# Substitutions in a minibinder against 2-ODD-C23.2

The target was homoarginine-6-hydroxylase 2-ODD-C23.2 from Arabidopsis thaliana.

Target sequence: MVIYHRKVVFTYVRAKRFYHFLNIEMVTDFKSLLPVIDISPLLAKCDDFDMAEDAGVVEVVGKLDRACRDVGFFYVIGHGISDDLINKVKEMTHQFFELPYEEKLKIKITPTAGYRGYQRIGVNFTSGKQDMHEAIDCYREFKQGKHGDIGKVLEGPNQWPGNPQEYKDLMEKYIKLCTDLSRNILRGISLALGGSPYEFEGKMLRDPFWVMRIIGYPGVNQENVIGCGAHTDYGLLTLINQDDDKTALQVKNVDGDWIPAIPIPGSFICNIGDMLTILSNGVYQSTLHKVINNSPKYRVCVAFFYETNFEAEVEPLDIFKEKHPRKETSQVAKRVVYGQHLINKVLTTFANLVENS

Starting binder sequence: DERVKRLIEYAELLLKEAEELIKNGDLEEAIKAAEWLLLEVKYLIFLARMLMEQGDLEAARRLLQLATELINLAQEIVDLALKLNPDSEEAKRLLEEVKKLIDRLEQLLEEIKN

This is the structural model for those sequences.
Amino acid sequence: MVIYHRKVVFTYVRAKRFYHFLNIEMVTDFKSLLPVIDISPLLAKCDDFDMAEDAGVVEVVGKLDRACRDVGFFYVIGHGISDDLINKVKEMTHQFFELPYEEKLKIKITPTAGYRGYQRIGVNFTSGKQDMHEAIDCYREFKQGKHGDIGKVLEGPNQWPGNPQEYKDLMEKYIKLCTDLSRNILRGISLALGGSPYEFEGKMLRDPFWVMRIIGYPGVNQENVIGCGAHTDYGLLTLINQDDDKTALQVKNVDGDWIPAIPIPGSFICNIGDMLTILSNGVYQSTLHKVINNSPKYRVCVAFFYETNFEAEVEPLDIFKEKHPRKETSQVAKRVVYGQHLINKVLTTFANLVENS
Amino acid sequence: DERVKRLIEYAELLLKEAEELIKNGDLEEAIKAAEWLLLEVKYLIFLARMLMEQGDLEAARRLLQLATELINLAQEIVDLALKLNPDSEEAKRLLEEVKKLIDRLEQLLEEIKN
């Protein structure tokens, strides 16, 4: 009965604190927990000439290597972004999604708006299944003509909510901080792969494109509502800022099991994407993840995607081919054009939005 | 090796691109190119130190000489930017970085002599 009791107590319900008092092993599945990495030693030295030799950096790099080889997801703490800013991003996002539908539609996605803006609940599908969320899609802004005919469809400014009034300024500050944080984490990942700190800052990577999805998941009164179907992320690195009191993100581990990504206050959840898999010559694998909502409360998630340069033709880096030559490359060795893929995805997503409206 | 050759080719491309941006008067893009020149300098320094540890002092010297060319152009861009806009925080930051990198390069070139 002891084993039976412990399994009943440990559910995503978190269960009742009552069950915690009855069971000293409330968190009974440590093997299903994602790594927690304090990156403050990395950040303290990431601009130093001798960062690769610093003992604190070496320790963080080892943790990054193990996390990226294993599950490809980890919590980041010691990141230097204030709790106030992280929380205000979520609070203002809650305020926007609480507005009447007609107000949210003022910034709806259109071709004229560069495919930037608001999407209503229920128009997105992943692998043929409806995703129960609403979102704002944002992309890096660039000068007209910079990316030729391919980039033309994404030209123009992001459509930021006017209510709350400070939303744009807050999010632009947040995006800059996330961009800098992602770059610094990638310096650690570059060292973990056996390169210089700067392998992800070369010609095709030094001026990264970014994508941001600002996502709202409606509360549900039933179990296992699909908020976002299973997928991998396309870029290099994702930073996830989510509500702290609701567990909905699930990650597929190397054993093929879905494990919960329990929110840790003040952390980012960080994961690697498909372009990092290619660039690393397959040493690090992007990870399937999904959002399954069981909460009656509304949940916000702000996902920042750090990408390659828009024009990048992505292939394994020579240094990682040399250092890690055995990775089977059944489709990884193929050259991938990032900007073309992004535009194809944007146009396909919008066509599906129109069809399902 | 092939990585050193690729780095030299990339550095020469950055020099050419930065020179064209200055020539065309596109200062904002030239400042961005200066930032990328300094990033390439950091990578050249990293690789030169590895070559020095391996005893390949001739290759290390060649990389440090190339890094000096990149720094000189970056400094020219930053000096022009500060002349045109003394309050530019980006140009001020890059100037401090240029000074640090010059000092580091001089140190490494002196170490090769010994």

Every structure and binding outcome here was predicted by computer, and none was measured.

1. We begin with three binder substitutions: Tyr10 to Leu, Leu13 to Glu and Ala30 to Leu. In helix 1, Tyr10 and Leu13 lay against target Lys203, and Tyr10 also touched and hydrogen-bonded to target Arg206. Ala30, in helix 2, had no regular partner. For this variant, the model expected binding to fall. Glu13 formed a salt bridge with Lys203, but Leu10 lost Arg206, which may have outweighed it. The starting design stayed.

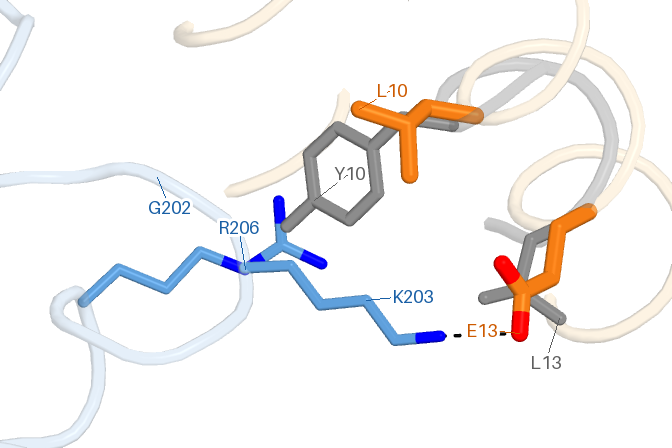
Tyr10 to Leu and Leu13 to Glu near target Gly202, Lys203 and Arg206, with old side chains gray, new ones orange and target residues blue. Throughout, dashed lines are the polar contacts of just the one model drawn; the text goes by what most predictions agree on, which may be fewer bonds.

2. Next, Leu13 to Glu, beside target Lys203, was paired with Leu47 to Glu, at a helix 2 position without lasting target contact. Per the model, binding moved sharply upward, and both substitutions were carried forward. Glu13 again bridged to Lys203, a plausible gain from opposite charges. Glu47 sat near target Glu199, where like charges offered no obvious benefit. Neither substitution could be credited alone.

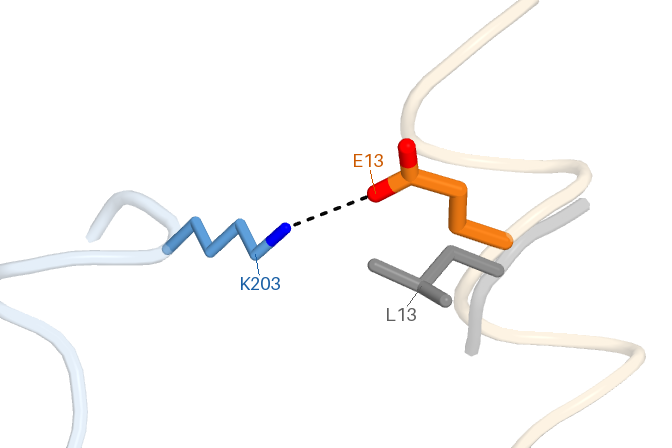
Leu13 to Glu beside target Lys203.

3. This variant combined Tyr10 to Glu, Glu17 to Asp and Glu47 to Ala. Tyr10 had touched target Lys203 and hydrogen-bonded to target Arg206, Glu17 in helix 1 had bridged to that arginine, and Glu47 had neighbored target Glu199. What we got was a large predicted decline in binding. None of the new residues held a target contact. Aspartate is a carbon shorter than glutamate, so it probably could not reach Arg206.

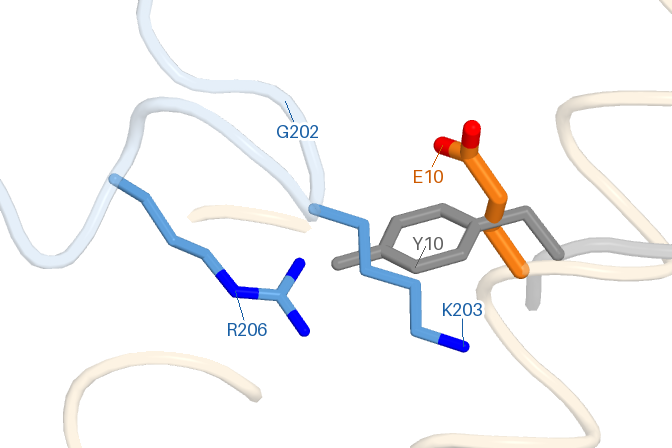
Tyr10 to Glu near target Gly202, Lys203 and Arg206.

4. Then came Tyr10 to Phe, Glu40 to Met and Glu47 to Ala. Tyr10 had engaged target Lys203 and Arg206, Glu47 had been near target Glu199, and Glu40 in helix 2 had no consistent partner. The predicted summary: a major setback. The model could not place the binder reliably, so no contacts could explain the result or pin it on the missing tyrosine hydroxyl.

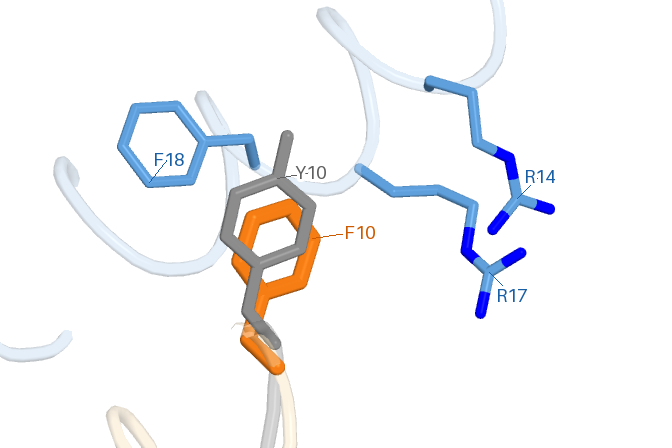
Tyr10 to Phe, with the old binder laid onto the new pose and target Arg14, Arg17 and Phe18 drawn.

5. Tyr10 to Leu returned, with Ala33 to Leu and Glu47 to Met. Ala33, in helix 2, had no settled target contact, while Tyr10 and Glu47 had the neighbors we just saw. Set against the best design so far, the computed affinity came out far behind. Leu10 kept only target Lys203, and Leu33 and Met47 found no partners. Binder Lys32 gained a salt bridge to target Asp207, but positions 10 and 17 both lost target Arg206, a likely part of the cost.

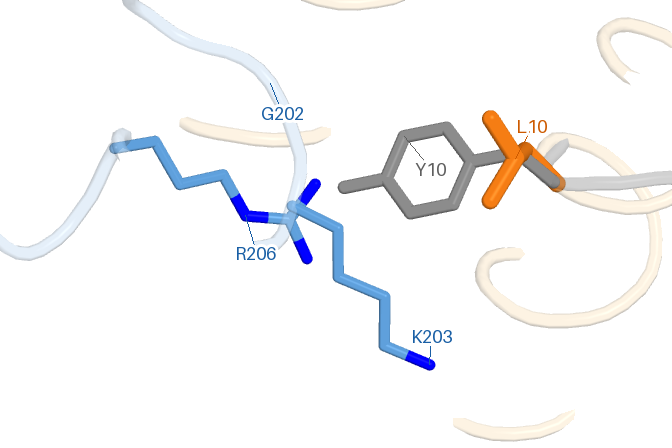
Tyr10 to Leu near target Gly202, Lys203 and Arg206.

6. The binder was next modified through Glu12 to Arg in helix 1 and Leu101 to Ala in helix 4. Glu12 had no stable contact, and Leu101 had rested on target Phe49. Predicted affinity rose, and both substitutions were kept. Arg12 stayed unengaged and Ala101 still touched Phe49, now joined by binder Lys42 and Ile45. Binder Trp36 also gained a hydrogen bond to the backbone of target Arg206. Perhaps the smaller alanine let helix 2 settle closer, although its effect was not isolated.

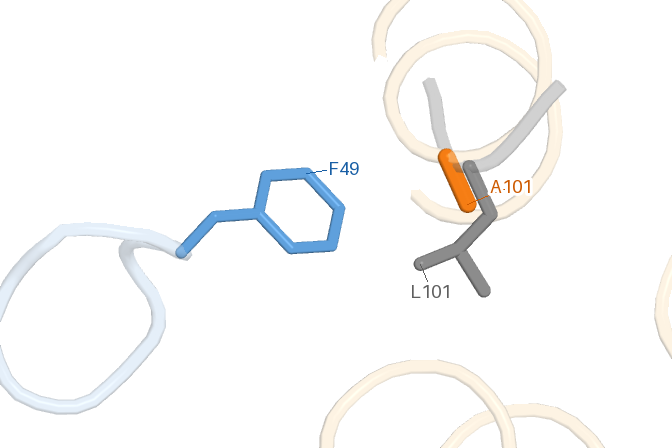
Leu101 to Ala beside target Phe49.

7. In helix 1, Val4 to Leu accompanied Tyr10 to Arg. Val4 had no regular partner, whereas Tyr10 had met target Lys203 and Arg206. The model expected binding to fall. Arg10 only grazed target Gly202, and binder Tyr43 lost its hydrogen bond to target Glu199. New salt bridges elsewhere apparently did not compensate.

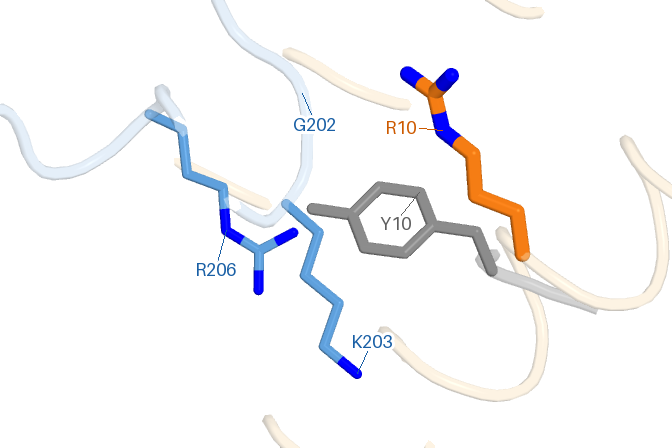
Tyr10 to Arg near target Gly202, Lys203 and Arg206.

8. Helix 2 received Leu39 to His and Lys42 to Val. Leu39 had nestled against target Tyr198 and Glu201, and Lys42 against target Phe49 and Tyr198, near target Arg187. Per the model, binding moved steeply downward. The binder shifted, His39 kept only Tyr198, and Val42 touched target Phe49, Pro197 and Tyr198. Binder Trp36 lost its hydrogen bond to the target backbone. A polar ring at 39, a shorter side chain at 42, or both may have disturbed the fit around Tyr198.

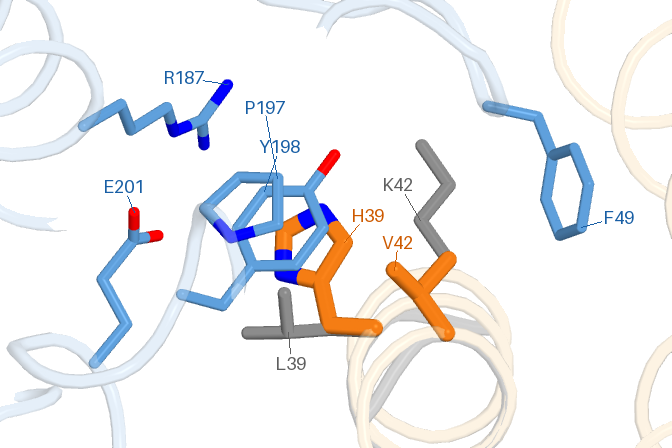
Leu39 to His and Lys42 to Val near target Phe49, Arg187, Pro197, Tyr198 and Glu201, with the old binder laid onto the new pose.

9. Leu80 to Ala altered a helix 3 residue with no persistent target contact. What we got was essentially no shift in predicted binding. Ala80 made no contact either, which probably explained the indifference, and Leu80 stayed.

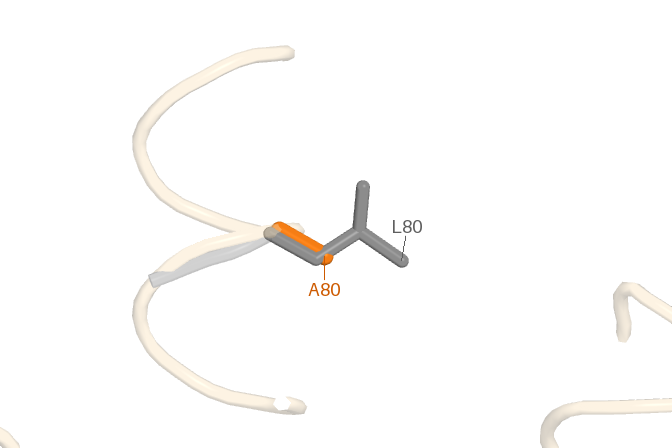
Leu80 to Ala, with no target residue close enough to draw.

10. Back in helix 2, Glu35 to Asp came with Leu39 to Ile. Glu35 had no firm partner, and Leu39 had touched target Tyr198 and Glu201. The predicted summary: an improvement, with both substitutions carried forward. Ile39 kept the same neighbors, Asp35 gained none, and binder Glu13 now also leaned against target Lys203. Isoleucine's different branching may have fitted better, but the contacts did not settle the cause.

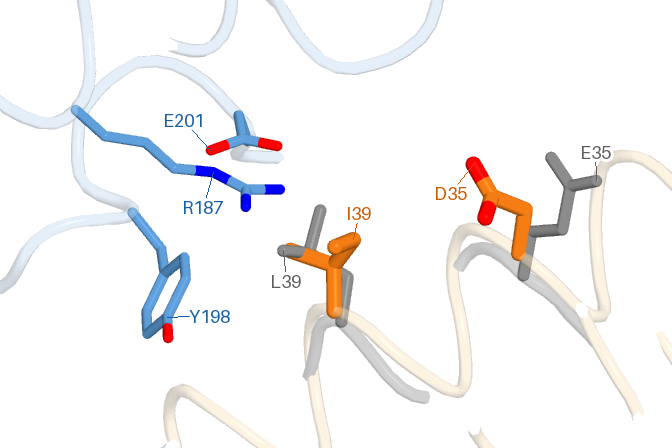
Leu39 to Ile and Glu35 to Asp near target Arg187, Tyr198 and Glu201.

11. This variant carried Glu40 to Asp and Glu47 to Tyr. Glu40 had been unengaged, and Glu47 close to target Glu199. Its modelled affinity came out behind the best design so far. Yet Asp40 bridged to target Arg206, and Tyr47 hydrogen-bonded to Glu199 and the backbone of target Ser196. The price was possibly paid in helix 1, where binder Arg3, Arg6 and Tyr10 lost their contacts with target Ile319, Asp318 and Lys203, respectively.

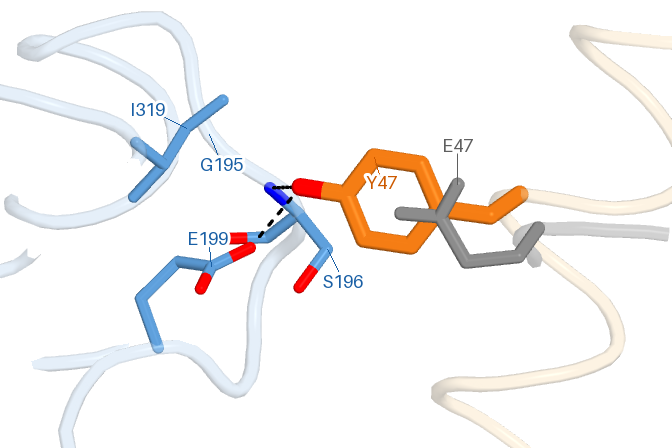
Glu47 to Tyr near target Gly195, Ser196, Glu199 and Ile319.

12. Helix 2 was modified through Ala33 to Met and Ile45 to Phe. Ala33 had no regular contact, and Ile45 had lain on target Phe49. Predicted affinity held about steady, and neither was kept. Met33 brushed target Arg206 and Phe45 stayed on Phe49. Binder Lys100 replaced Ala101 against Phe49, while binder Ile39 lost target Tyr198, so the added bulk seemed merely to trade contacts.

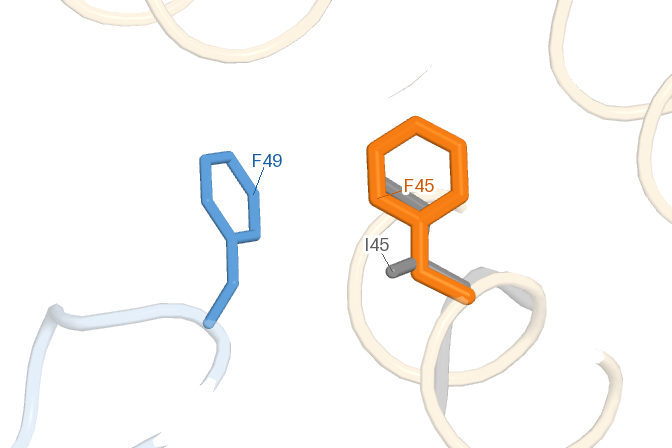
Ile45 to Phe beside target Phe49.

13. Tyr43 to Leu replaced a helix 2 ring that had touched target Ser196, Tyr198 and Glu199, hydrogen-bonding to Glu199. Per the model, binding moved neither clearly up nor down, so Tyr43 stayed. Leu43 retained only Tyr198, but binder Arg3 and Arg6 gained salt bridges to target Glu199 and Glu322, respectively, which may have offset the loss.

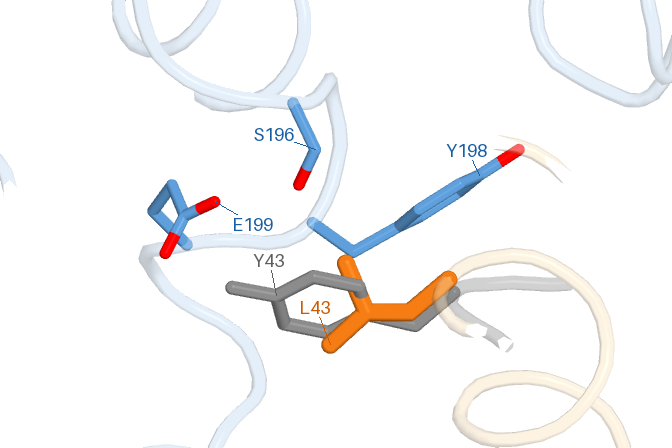
Tyr43 to Leu near target Ser196, Tyr198 and Glu199.

14. Here the substitutions were Asp1 to Ser, Tyr10 to Arg and Gln54 to Glu. Asp1, at the chain's start, and Gln54, in helix 2, had no lasting contacts, while Tyr10 had engaged target Lys203 and Arg206. What we got was no real shift in predicted binding, and none was adopted. Ser1 and Glu54 stayed unengaged, and Arg10 sat near the like-charged Arg206. New contacts, including binder Leu14 with Arg206 and binder Arg6 with target Glu322, may have compensated.

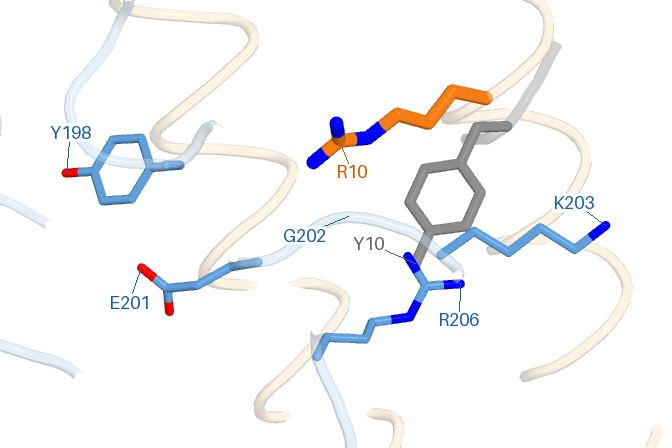
Tyr10 to Arg near target Tyr198, Glu201, Gly202, Lys203 and Arg206.

The best design overall was variant 10, predicted to bind far better than the start, with a confidently modelled interface. It carried Glu12 to Arg, Leu13 to Glu, Glu35 to Asp, Leu39 to Ile, Leu47 to Glu and Leu101 to Ala.

Final binder sequence: DERVKRLIEYARELLKEAEELIKNGDLEEAIKAADWLLIEVKYLIFEARMLMEQGDLEAARRLLQLATELINLAQEIVDLALKLNPDSEEAKRLLEEVKKAIDRLEQLLEEIKN

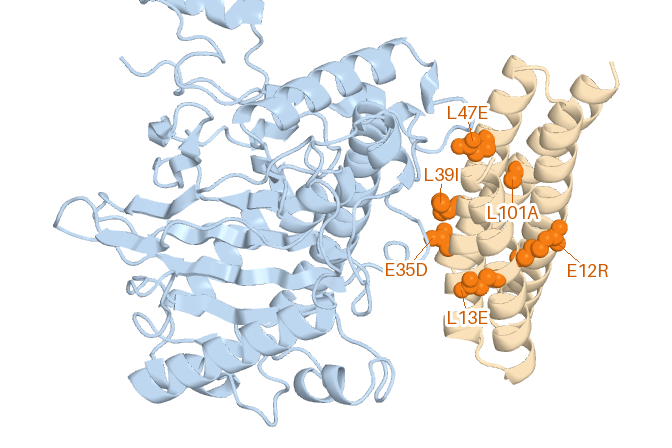
The whole final complex, with the target pale blue, the binder pale orange and side chains that differ from the start as orange spheres.

So what did this target want? Around its Lys203 and Arg206, the predictions favored binder glutamates at 13 and 17, tyrosine at 10, and tryptophan at 36, which was never varied. Around target Tyr198 and Phe49, they favored close packing from a branched hydrophobic residue at 39, the long lysine at 42, isoleucine at 45 and a small residue at 101, with either tyrosine or leucine at 43. Binder Arg49 and Arg104, also never varied, paired with target Asp50.

The predictions argued against histidine at 39 combined with valine at 42, and against replacing Tyr10, which at best broke even. They also favored keeping Glu47 despite its acidic neighbor: every variant that replaced it fell behind, though always with other substitutions alongside.